# Tuning a minibinder against a hydroxylase's reductase component

The target, from the reductase component of p-hydroxyphenylacetate 3-hydroxylase: MDTALPHDFVPDAENTRALRDAFGRFATGVTIVTTGSDTGGVAITANSFSSVSLDPPMVMWALAEDSNRYQAFKDAQHYAIHILRADQQDLAWKVVRDGTALNDLDLATNAHGVPLLSGCLARFECRQNAVYPGGDHKIILGEVLRAEIGTPGDALTFYCGNMGTL

The starting design, a 79-residue minibinder: GGYSPNFDFGEAIQDDVRNLNKQGAFSKKQFEELMYYIKKALYYKKKGDQKKFEYYKDKFFDVYFKYMKEYRARLAAQQ

Predicted complex (target, then binder):
């Protein structure tokens, strides 16, 4: 679908697919974001991650308001963002299916009770700095408290609606 | 789930299934079943029926992970 002839349009409720296609022309990595809960933890797969600042160290991601995991993350004071390897595509889909999918893995947690995946390309342990409205999403700005650079490897990507490998 | 503006269950998973099918991961019947569940899930997502969307999404992943386990076992046996 993203191979159609060039065209332009005014975004509206009738053409949200076209807008999604246009957004998809920006290649991204794929992340899993985790936070702790009374019942073990919640995870969400996202491709809206961006670095924001080096001083102070800050990152952001967008949280859909219609997600069944919205309540777990909107006020989460601590969370972790994991940049995925290409060979973690199935894990990304398992989390899409079930936000508690990681709880069976007995993951280590940090001092704030946040579950931590190992074996990712990178991990950012964050404290919520601010939450901004962004239409049907919230923009979550976080201060990076600790970062890990993992073993080098191929990245899991999202481009033109496809997960792929870089 | 729409957890990012341009990443969701619909488009990404459909392309994954089509690519795997080209690689021989699924029988014709299995591929048709996978696409049926995706299409049903997306139909109810568009209608705003969250309960049925989740039902068909869950049915999809039940068979998807089962068939992928079988496919990976066949690939390992070819070694």
């Amino acid at each position: 679908m993203d191979t159609a002839l060039p065209h332009d349009f005014v975004p509206d409720a009738e053409n949200t697919r076209a807008l999604r296609d246009a957004f998809g022309r920006f290649a991204t990595g794929v992340t899993i974001v985790t936070t702790g809960s009374d019942t073990g933890g919640v995870a969400i797969t996202a491709n809206s991650f961006s670095s924001v600042s080096l001083d102070p160290p800050m990152v952001m991601w967008a949280l859909a308001e219609d997600s069944n995991r919205y309540q777990a993350f909107k006020d989460a004071q601590h969370y972790a963002i994991h940049i995925l390897r290409a060979d973690q595509q199935d894990l990304a889909w398992k989390v899409v299916r079930d936000g508690t999918a990681l709880n069976d893995l007995d993951l280590a947690t940090n001092a704030h009770g946040v579950p931590l995946l190992s074996g990712c390309l990178a991990r950012f342990e964050c404290r919520q700095n601010a939450v901004y409205p962004g239409g049907d999403h919230k923009i979550i700005l976080g201060e990076v408290l600790r970062a890990e650079i993992g073993t080098p490897g191929d990245a899991l990507t999202f481009y033109c609606g496809n997960m792929g490998t870089l | 789930g729409g957890y990012s503006p341009n990443f969701d269950f619909g488009e990404a998973i459909q392309d994954d299934v089509r690519n795997l099918n080209k690689q021989g991961a699924f029988s014709k019947k299995q591929f048709e079943e996978l696409m049926y569940y995706i299409k049903k899930a997306l139909y109810y997502k568009k209608k705003g029926d969250q309960k049925k969307f989740e039902y068909y999404k869950d049915k999809f992943f039940d068979v998807y992970f089962k068939y992928m386990k079988e496919y990976r076992a066949r690939l390992a046996a070819q070694q």

The site combined a helical stretch of the target, running from Gln89 through Trp93 to Arg97, with a neighboring surface formed by Thr45, Asn47, Phe158 and Met163. Target Arg20 and His137 also took part. The binder met this site with its N-terminal loop and its first and third helices.

All structures and binding effects here were computed, and none was tested experimentally. Each trial added substitutions to the baseline, the best design up to that point, and was compared with it.

## Trial 1: D15F

Binder Asp15, in the first helix, rested against target Asn162. With phenylalanine there, predicted binding was essentially unchanged, and the baseline stayed. The ring also lay against Asn162, while binder Pro5 and Phe7 lost some contacts. The extra bulk had found no new partner.

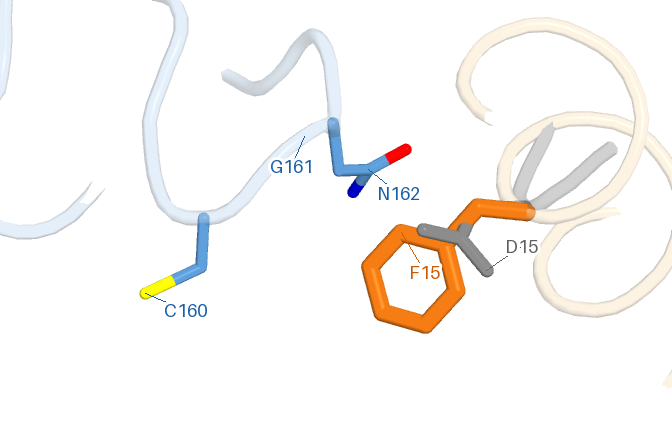
D15F near target Cys160, Gly161 and Asn162, with the old side chain gray, the new one orange and the target's residues blue. Here and below, any dashes link polar atoms that lie close in one sampled model; the discussion ignores those that don't recur across predictions.

## Trial 2: S4D/F7Q/I13H/F65W

In the binder's loop, Ser4 hydrogen-bonded to target Asn47, and Phe7 nestled among target Thr45, Asn47, Trp93, Val96, Phe158 and Met163. Binder Ile13 and Phe65 both touched target Trp93, and Phe65 also met Lys94.

The variant was predicted to bind far worse and was dropped. It could not be placed reliably on the target. Putting polar glutamine in Phe7's largely nonpolar surroundings was a plausible cause, though any of the substitutions could have contributed.

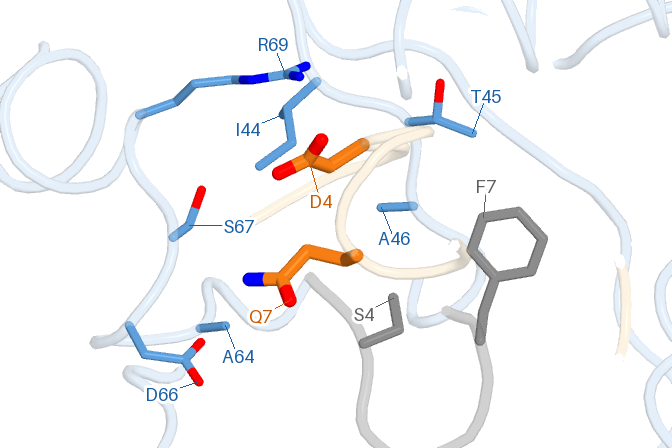
F7Q and S4D overlaid on the earlier pose, with target Ile44, Thr45, Ala46 and Asp66.

## Trial 3: Y3R/F65K

Binder Tyr3 only brushed the target, around Thr45 and His137, whereas binder Phe65 lay against target Trp93 and Lys94. Predicted binding was far worse, with no dependable pose, so neither change was kept. Lysine at 65 would remove an aromatic contact and bring a positive charge near target Lys94, but its effect could not be separated from that of Y3R.

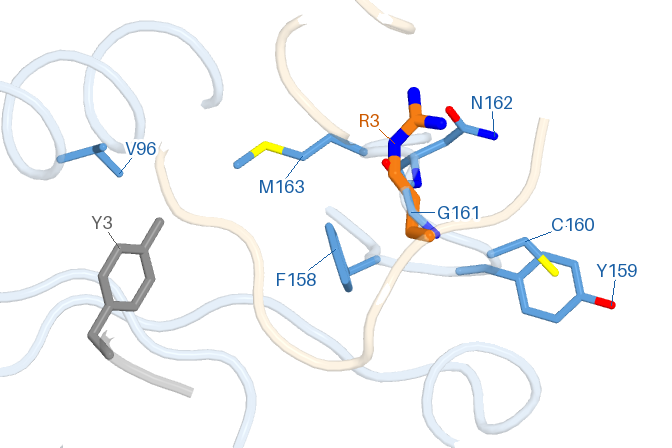
Y3R overlaid on the earlier pose, with target Val96, Phe158 and Met163.

## Trial 4: N6W/D8F/I13M/F61Y

Binder Asn6 hydrogen-bonded to target Asn47 and the Phe23 backbone, and binder Asp8 formed a salt bridge with target Arg20. Binder Ile13 and Phe61 flanked target Trp93, with Phe61 also against Arg97.

This set was predicted to bind far worse and was discarded. Its position on the target was uncertain, leaving the cause open, although bulky rings could hardly reproduce the loop's polar contacts.

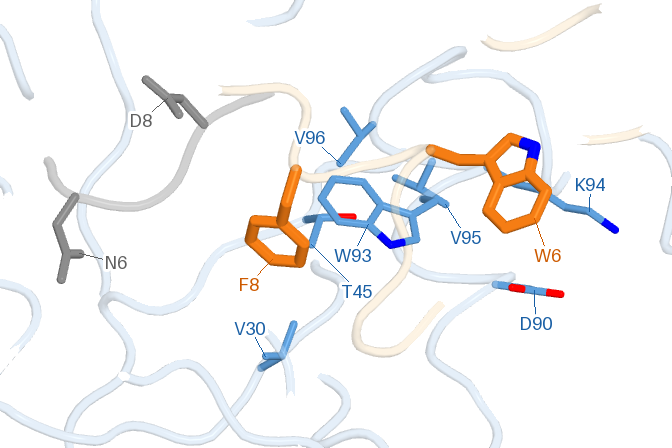
N6W and D8F overlaid on the earlier pose, with target Val30, Thr45 and Trp93.

## Trial 5: N6D/F7L/E11P/A12Y

These substitutions replaced the binder's hydrogen-bonding Asn6, its well-surrounded Phe7 and two first-helix residues. Of those, Glu11 grazed target Arg17 and Gly161, and Ala12 touched target Trp93 and Phe158.

The design was predicted to bind worse, and the baseline stood. In a shifted pose, binder Pro11 and Tyr12 reached target Arg20. However, binder Asp6 sat near the like-charged target Asp66, and Leu7 no longer contacted target Trp93, Val96 or Met163. Repulsion and thinner packing may have outweighed the gains.

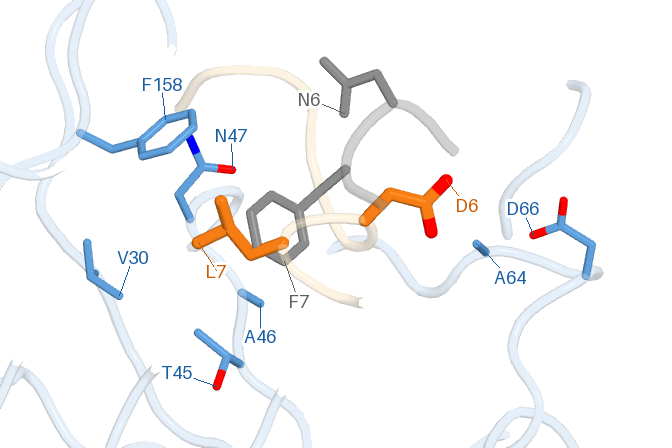
F7L and N6D, with the old binder overlaid on the new pose, near target Thr45, Asn47, Asp66 and Phe158.

## Trial 6: D16Y

Binder Asp16, in the first helix, hydrogen-bonded to target Gln89. Tyrosine in its place was predicted to bind better, and this design became the baseline.

Tyr16 kept the bond to Gln89, added one to target Trp93, and packed against Trp93 and Met163. It probably suited this spot because its ring covered nonpolar surface while its hydroxyl served polar partners. The pose also shifted: binder Asn19 reached the backbone of target Cys160 and Gly161, binder Ser4 and Pro5 lost hydrogen bonds, and binder Asp8 came near target Asp66.

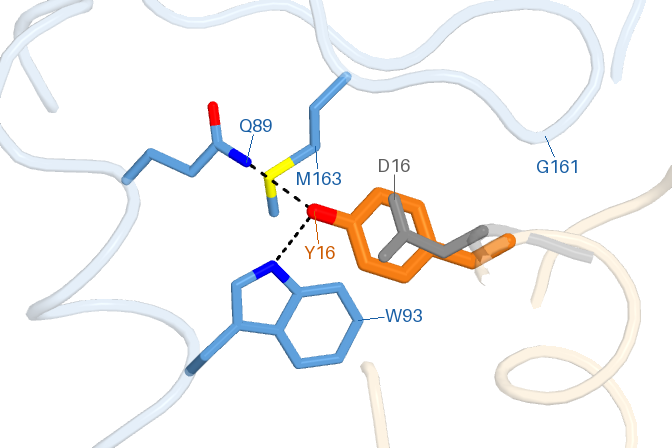
D16Y, with the old binder overlaid on the new pose, beside target Gln89, Trp93 and Met163.

## Trial 7: G1S/P5K/D8E/G10D

All of these lay in the binder's loop. Gly1 skimmed target Arg20 and Cys160, Pro5 rested on target His137, Asp8 sat near target Asp66, and Gly10 had no steady partner.

Together they were predicted to bind better and were carried forward. Binder Lys5 kept the His137 contact and formed a salt bridge with target Asp66. Binder Glu8 hydrogen-bonded to target Ser67, Asp10 paired with target Arg20, and Ser1 made little contact. Better charge matching was the likely reason, though no single substitution could be credited.

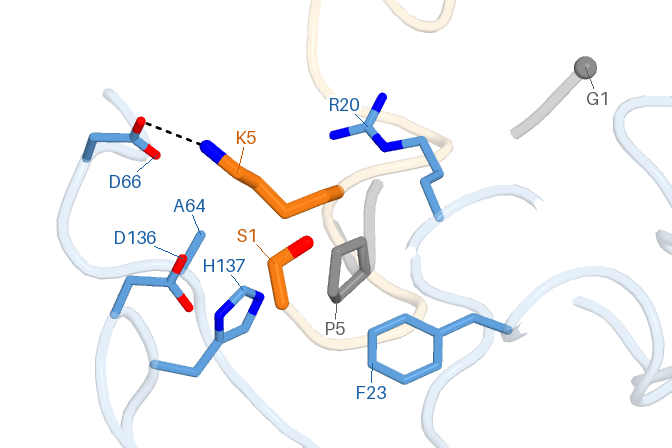
P5K and G1S, with the old binder overlaid on the new pose, near target Arg20, Asp66, Asp136 and His137.

## Trial 8: F61I

Binder Phe61, in the third helix, packed against target Trp93, Val96 and Arg97. The isoleucine variant was predicted to bind far worse and was rejected. No trustworthy pose emerged. Since this was the only change, hydrophobicity alone seemed insufficient: a short, branched side chain probably could not cover what the flat ring had.

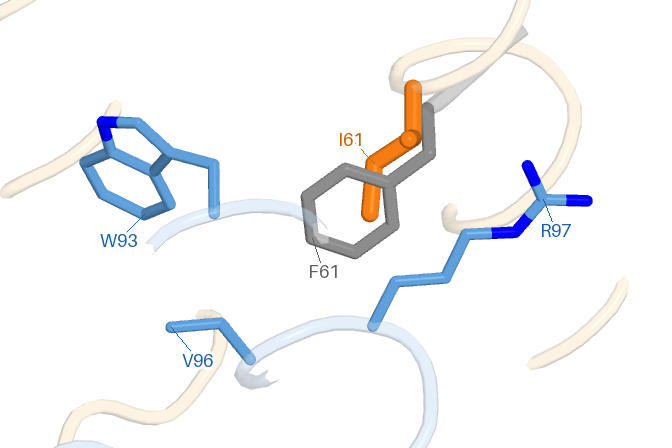
F61I beside target Trp93, Val96 and Arg97.

## Trial 9: F61Q

Glutamine replaced the same binder ring, at its contact with target Trp93, Val96 and Arg97. Predicted binding was again far worse, the placement was unreliable, and Phe61 stayed. A flexible, polar side chain was evidently no substitute either, which suggested a need for the ring's shape and nonpolar face.

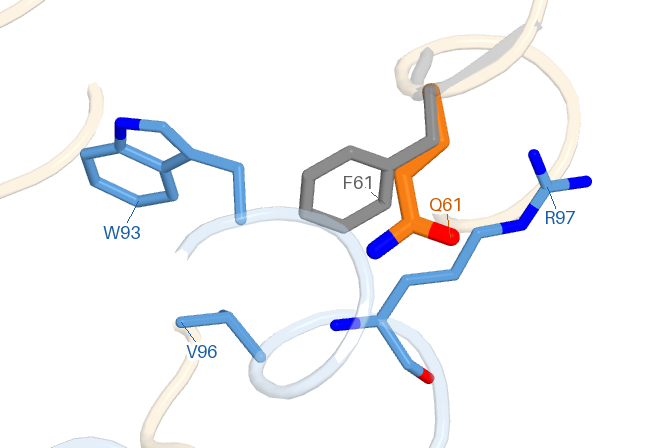
F61Q overlaid on the earlier pose, with target Trp93, Val96 and Arg97.

## Trial 10: S1K/A12P/Y16F/Y64F

Binder Ser1 and Ala12 lightly touched target Arg20. Binder Tyr16 hydrogen-bonded to target Gln89 and Trp93, and binder Tyr64 leaned on Trp93.

This combination was predicted to bind worse and was set aside. Both new phenylalanines still packed on Trp93, but position 16 lost its hydrogen bonds, and binder Phe61 lost contact with Trp93. Target Arg20 met the new Pro12 and switched its salt bridge from binder Asp10 to Asp15. The missing hydroxyl at 16 may have mattered, as may proline's strain on the helix.

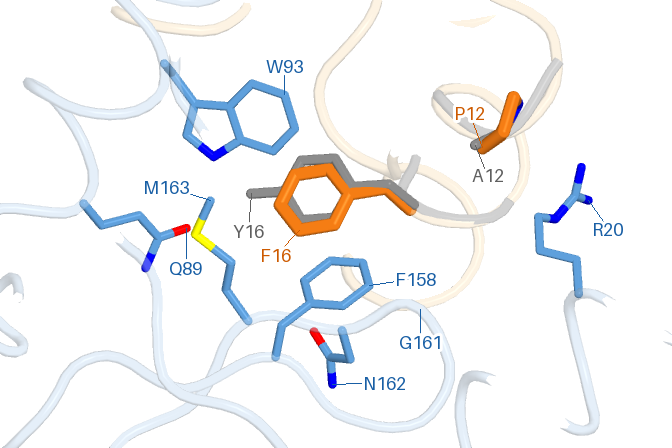
Y16F and A12P near target Arg20, Gln89, Trp93 and Met163.

## Trial 11: L34Q/F60Y

Neither binder Leu34, in the second helix, nor Phe60, in the third, had steady contact with the target. The pair was predicted to bind better and entered the baseline. The new residues made no steady target contact either, so the interface did not explain the gain. An effect on the binder's own fold was possible.

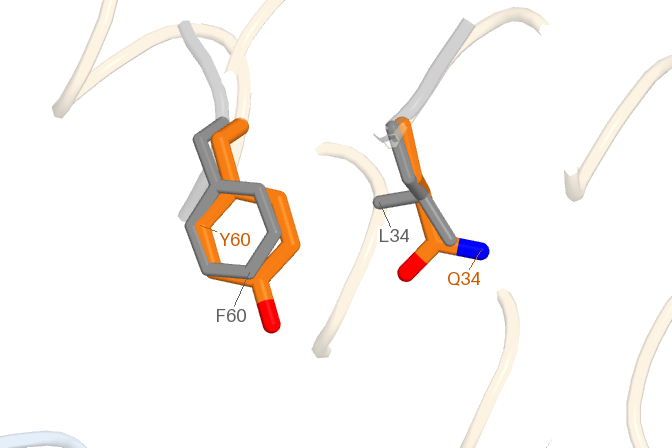
L34Q and F60Y, with no target residue close enough to draw.

## Trial 12: S4F/K5R/D62I/R72F

Binder Ser4 now had no steady partner, while Lys5 touched target His137 and, in this baseline, paired with target Asp136. In the third helix, binder Asp62 and Arg72 formed salt bridges with target Arg97 and Asp90, respectively.

The result was predicted to bind worse and was not adopted. Binder Phe4 gained packing on target Phe158, and both it and Arg5 used their backbones to bond with target Asn47. Yet the salt bridges at 5, 62 and 72 vanished, and Ile62 and Phe72 scarcely reached the target. The added loop contacts apparently did not repay those losses.

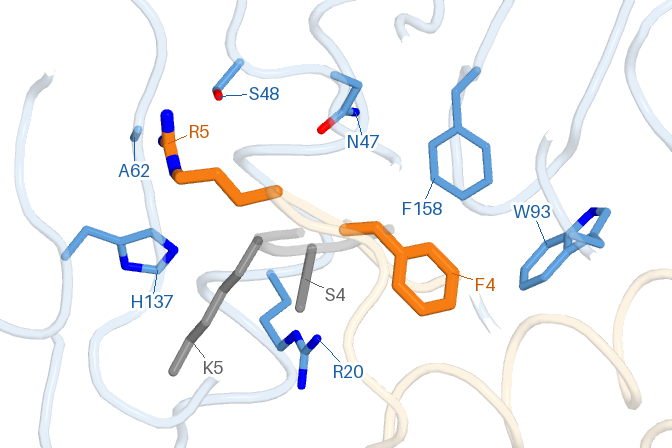
K5R and S4F near target Asn47, Ser48, His137 and Phe158.

## Trial 13: Y3Q/K5V/K57E/F65L

Binder Tyr3 grazed target Phe158, Lys5 paired with target Asp136, and Lys57 hydrogen-bonded to the backbone of target Arg97. Binder Phe65 covered target Asp90, Trp93 and Lys94.

Predicted binding was far worse, so the baseline held. Binder Gln3 and Val5 made backbone hydrogen bonds, but the Asp136 salt bridge and the bond from position 57 disappeared. Binder Leu65 fell short of target Trp93, and Ile13 also lost touch with it. Uncovering this tryptophan may have been part of the cost.

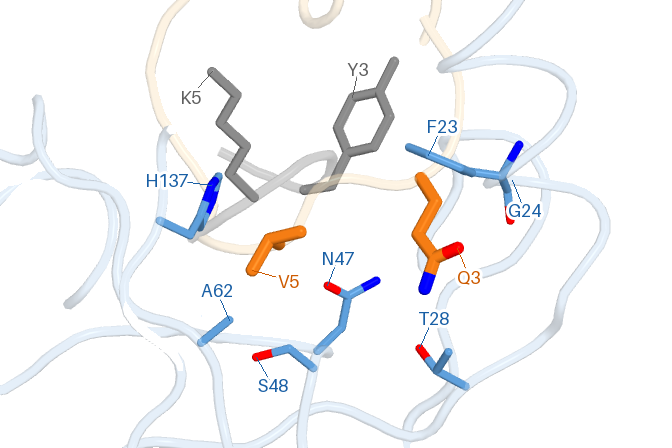
K5V and Y3Q near target Phe23, Asn47, Ala62 and His137.

## Trial 14: S1Q/G2S/F7L/Q14E

Binder Ser1, Gly2 and Gln14 had little or no target contact. Binder Phe7 sat among target Val30, Thr45, Ala46, Asn47, Val96, Phe158 and Met163.

The variant was predicted to bind worse and was dropped. Binder Leu7 gained a backbone hydrogen bond to target Thr45 but packed only against Thr45 and Phe158, and binder Asp10 lost its salt bridge. The other new residues stayed peripheral. As in trial 5, leucine seemed too small for the pocket, although it was never tested alone.

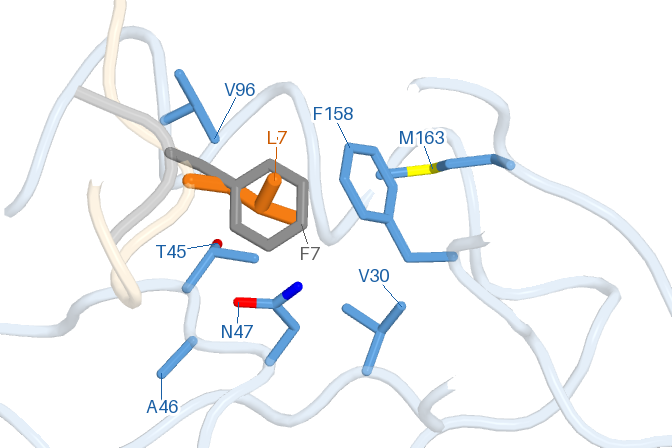
F7L among target Val30, Thr45, Val96, Phe158 and Met163.

## Trial 15: K5W/F7K/E8D/D58P

In the binder, Lys5 paired with target Asp136, Phe7 filled its pocket, Glu8 bonded to target Ser67, and Asp58 formed a salt bridge with target Arg97.

These substitutions were predicted to bind far worse and were rejected. The loop rearranged, with binder Trp5 taking over much of the pocket while Lys7 and Asp8 paired with target Asp66 and Arg69, respectively. Binder Pro58 lost the salt bridge and may have distorted the third helix. Refilling the pocket with another ring did not rescue the design.

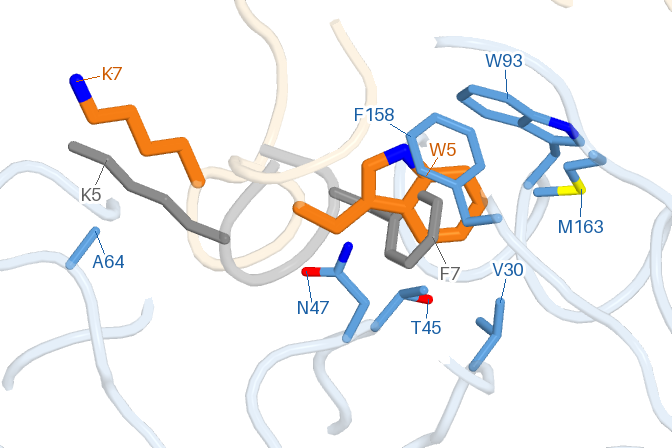
F7K and K5W, with the old binder overlaid on the new pose, near target Val30, Thr45, Trp93 and Phe158.

## Trial 16: D58Y/R72P

Binder Asp58 and Arg72 formed salt bridges with target Arg97 and Asp90, respectively. Replacing both was predicted to make binding far worse, and the baseline remained. Binder Tyr58 and Phe65 now packed against Arg97, while Pro72 had no steady contact. The lost charge pairs, a proline within the helix, or both could explain the decline.

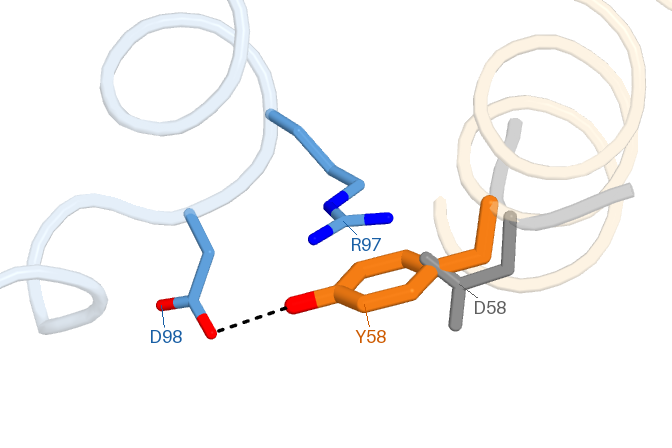
D58Y beside target Arg97 and Asp98.

## Trial 17: D10E/F61Q

Binder Asp10 paired with target Arg20, and binder Phe61 lay against target Trp93, Val96 and Arg97. The variant was predicted to bind far worse, gave no credible pose and was discarded. F61Q alone had done the same in trial 9, so little could be learned about D10E.

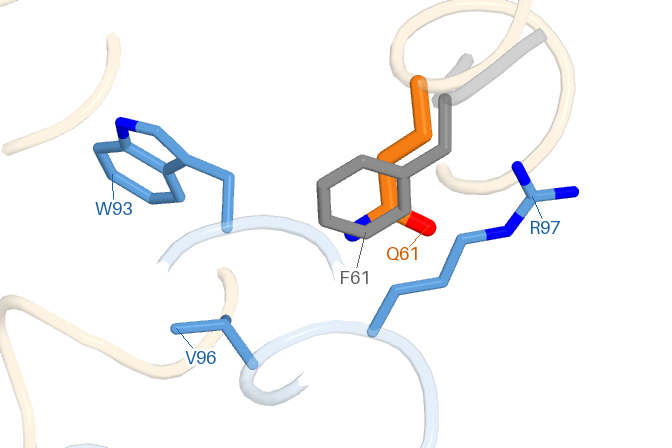
F61Q near target Trp93, Val96 and Arg97.

## The best design

The baseline from trial 11 was the best overall, carrying G1S/P5K/D8E/G10D/D16Y/L34Q/F60Y. It was predicted to bind far better than the starting design, with a confidently modeled interface.

Its sequence: SGYSKNFEFDEAIQDYVRNLNKQGAFSKKQFEEQMYYIKKALYYKKKGDQKKFEYYKDKYFDVYFKYMKEYRARLAAQQ

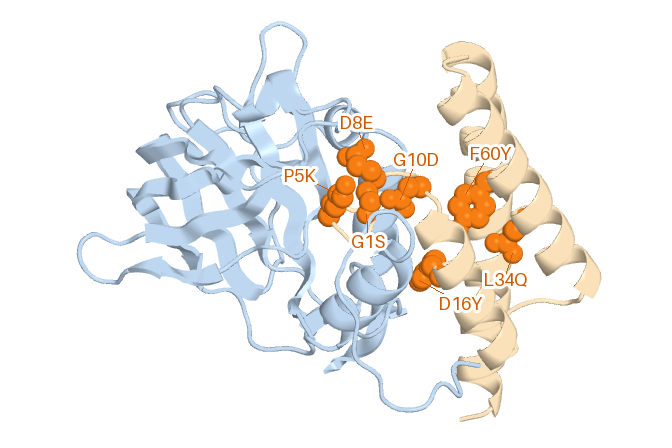
The final complex, with the target pale blue, the binder pale orange and the side chains that differ from the start as orange spheres.

## What this target wants

The predictions favored surrounding target Trp93 with binder Ile13, Tyr16, Phe61, Tyr64 and Phe65. Single substitutions gave the clearest evidence: position 61 preferred phenylalanine to isoleucine or glutamine, and position 16 preferred tyrosine, which both packed and hydrogen-bonded, to aspartate. Phenylalanine also appeared best at 65 and at 7, in the pocket by target Phe158 and Met163, though alternatives there were tried only in combinations.

Around this core, the models favored matched charges: binder Lys5 near target Asp66 or Asp136, Asp10 by Arg20, Asp58 and Asp62 by Arg97, and Arg72 by Asp90. Binder Asn6, Glu8, Asn19 and Lys57 added hydrogen bonds.

The predictions argued against shrinking the core rings or making them polar, trading salt bridges for nonpolar side chains, and putting proline in the contacting helices.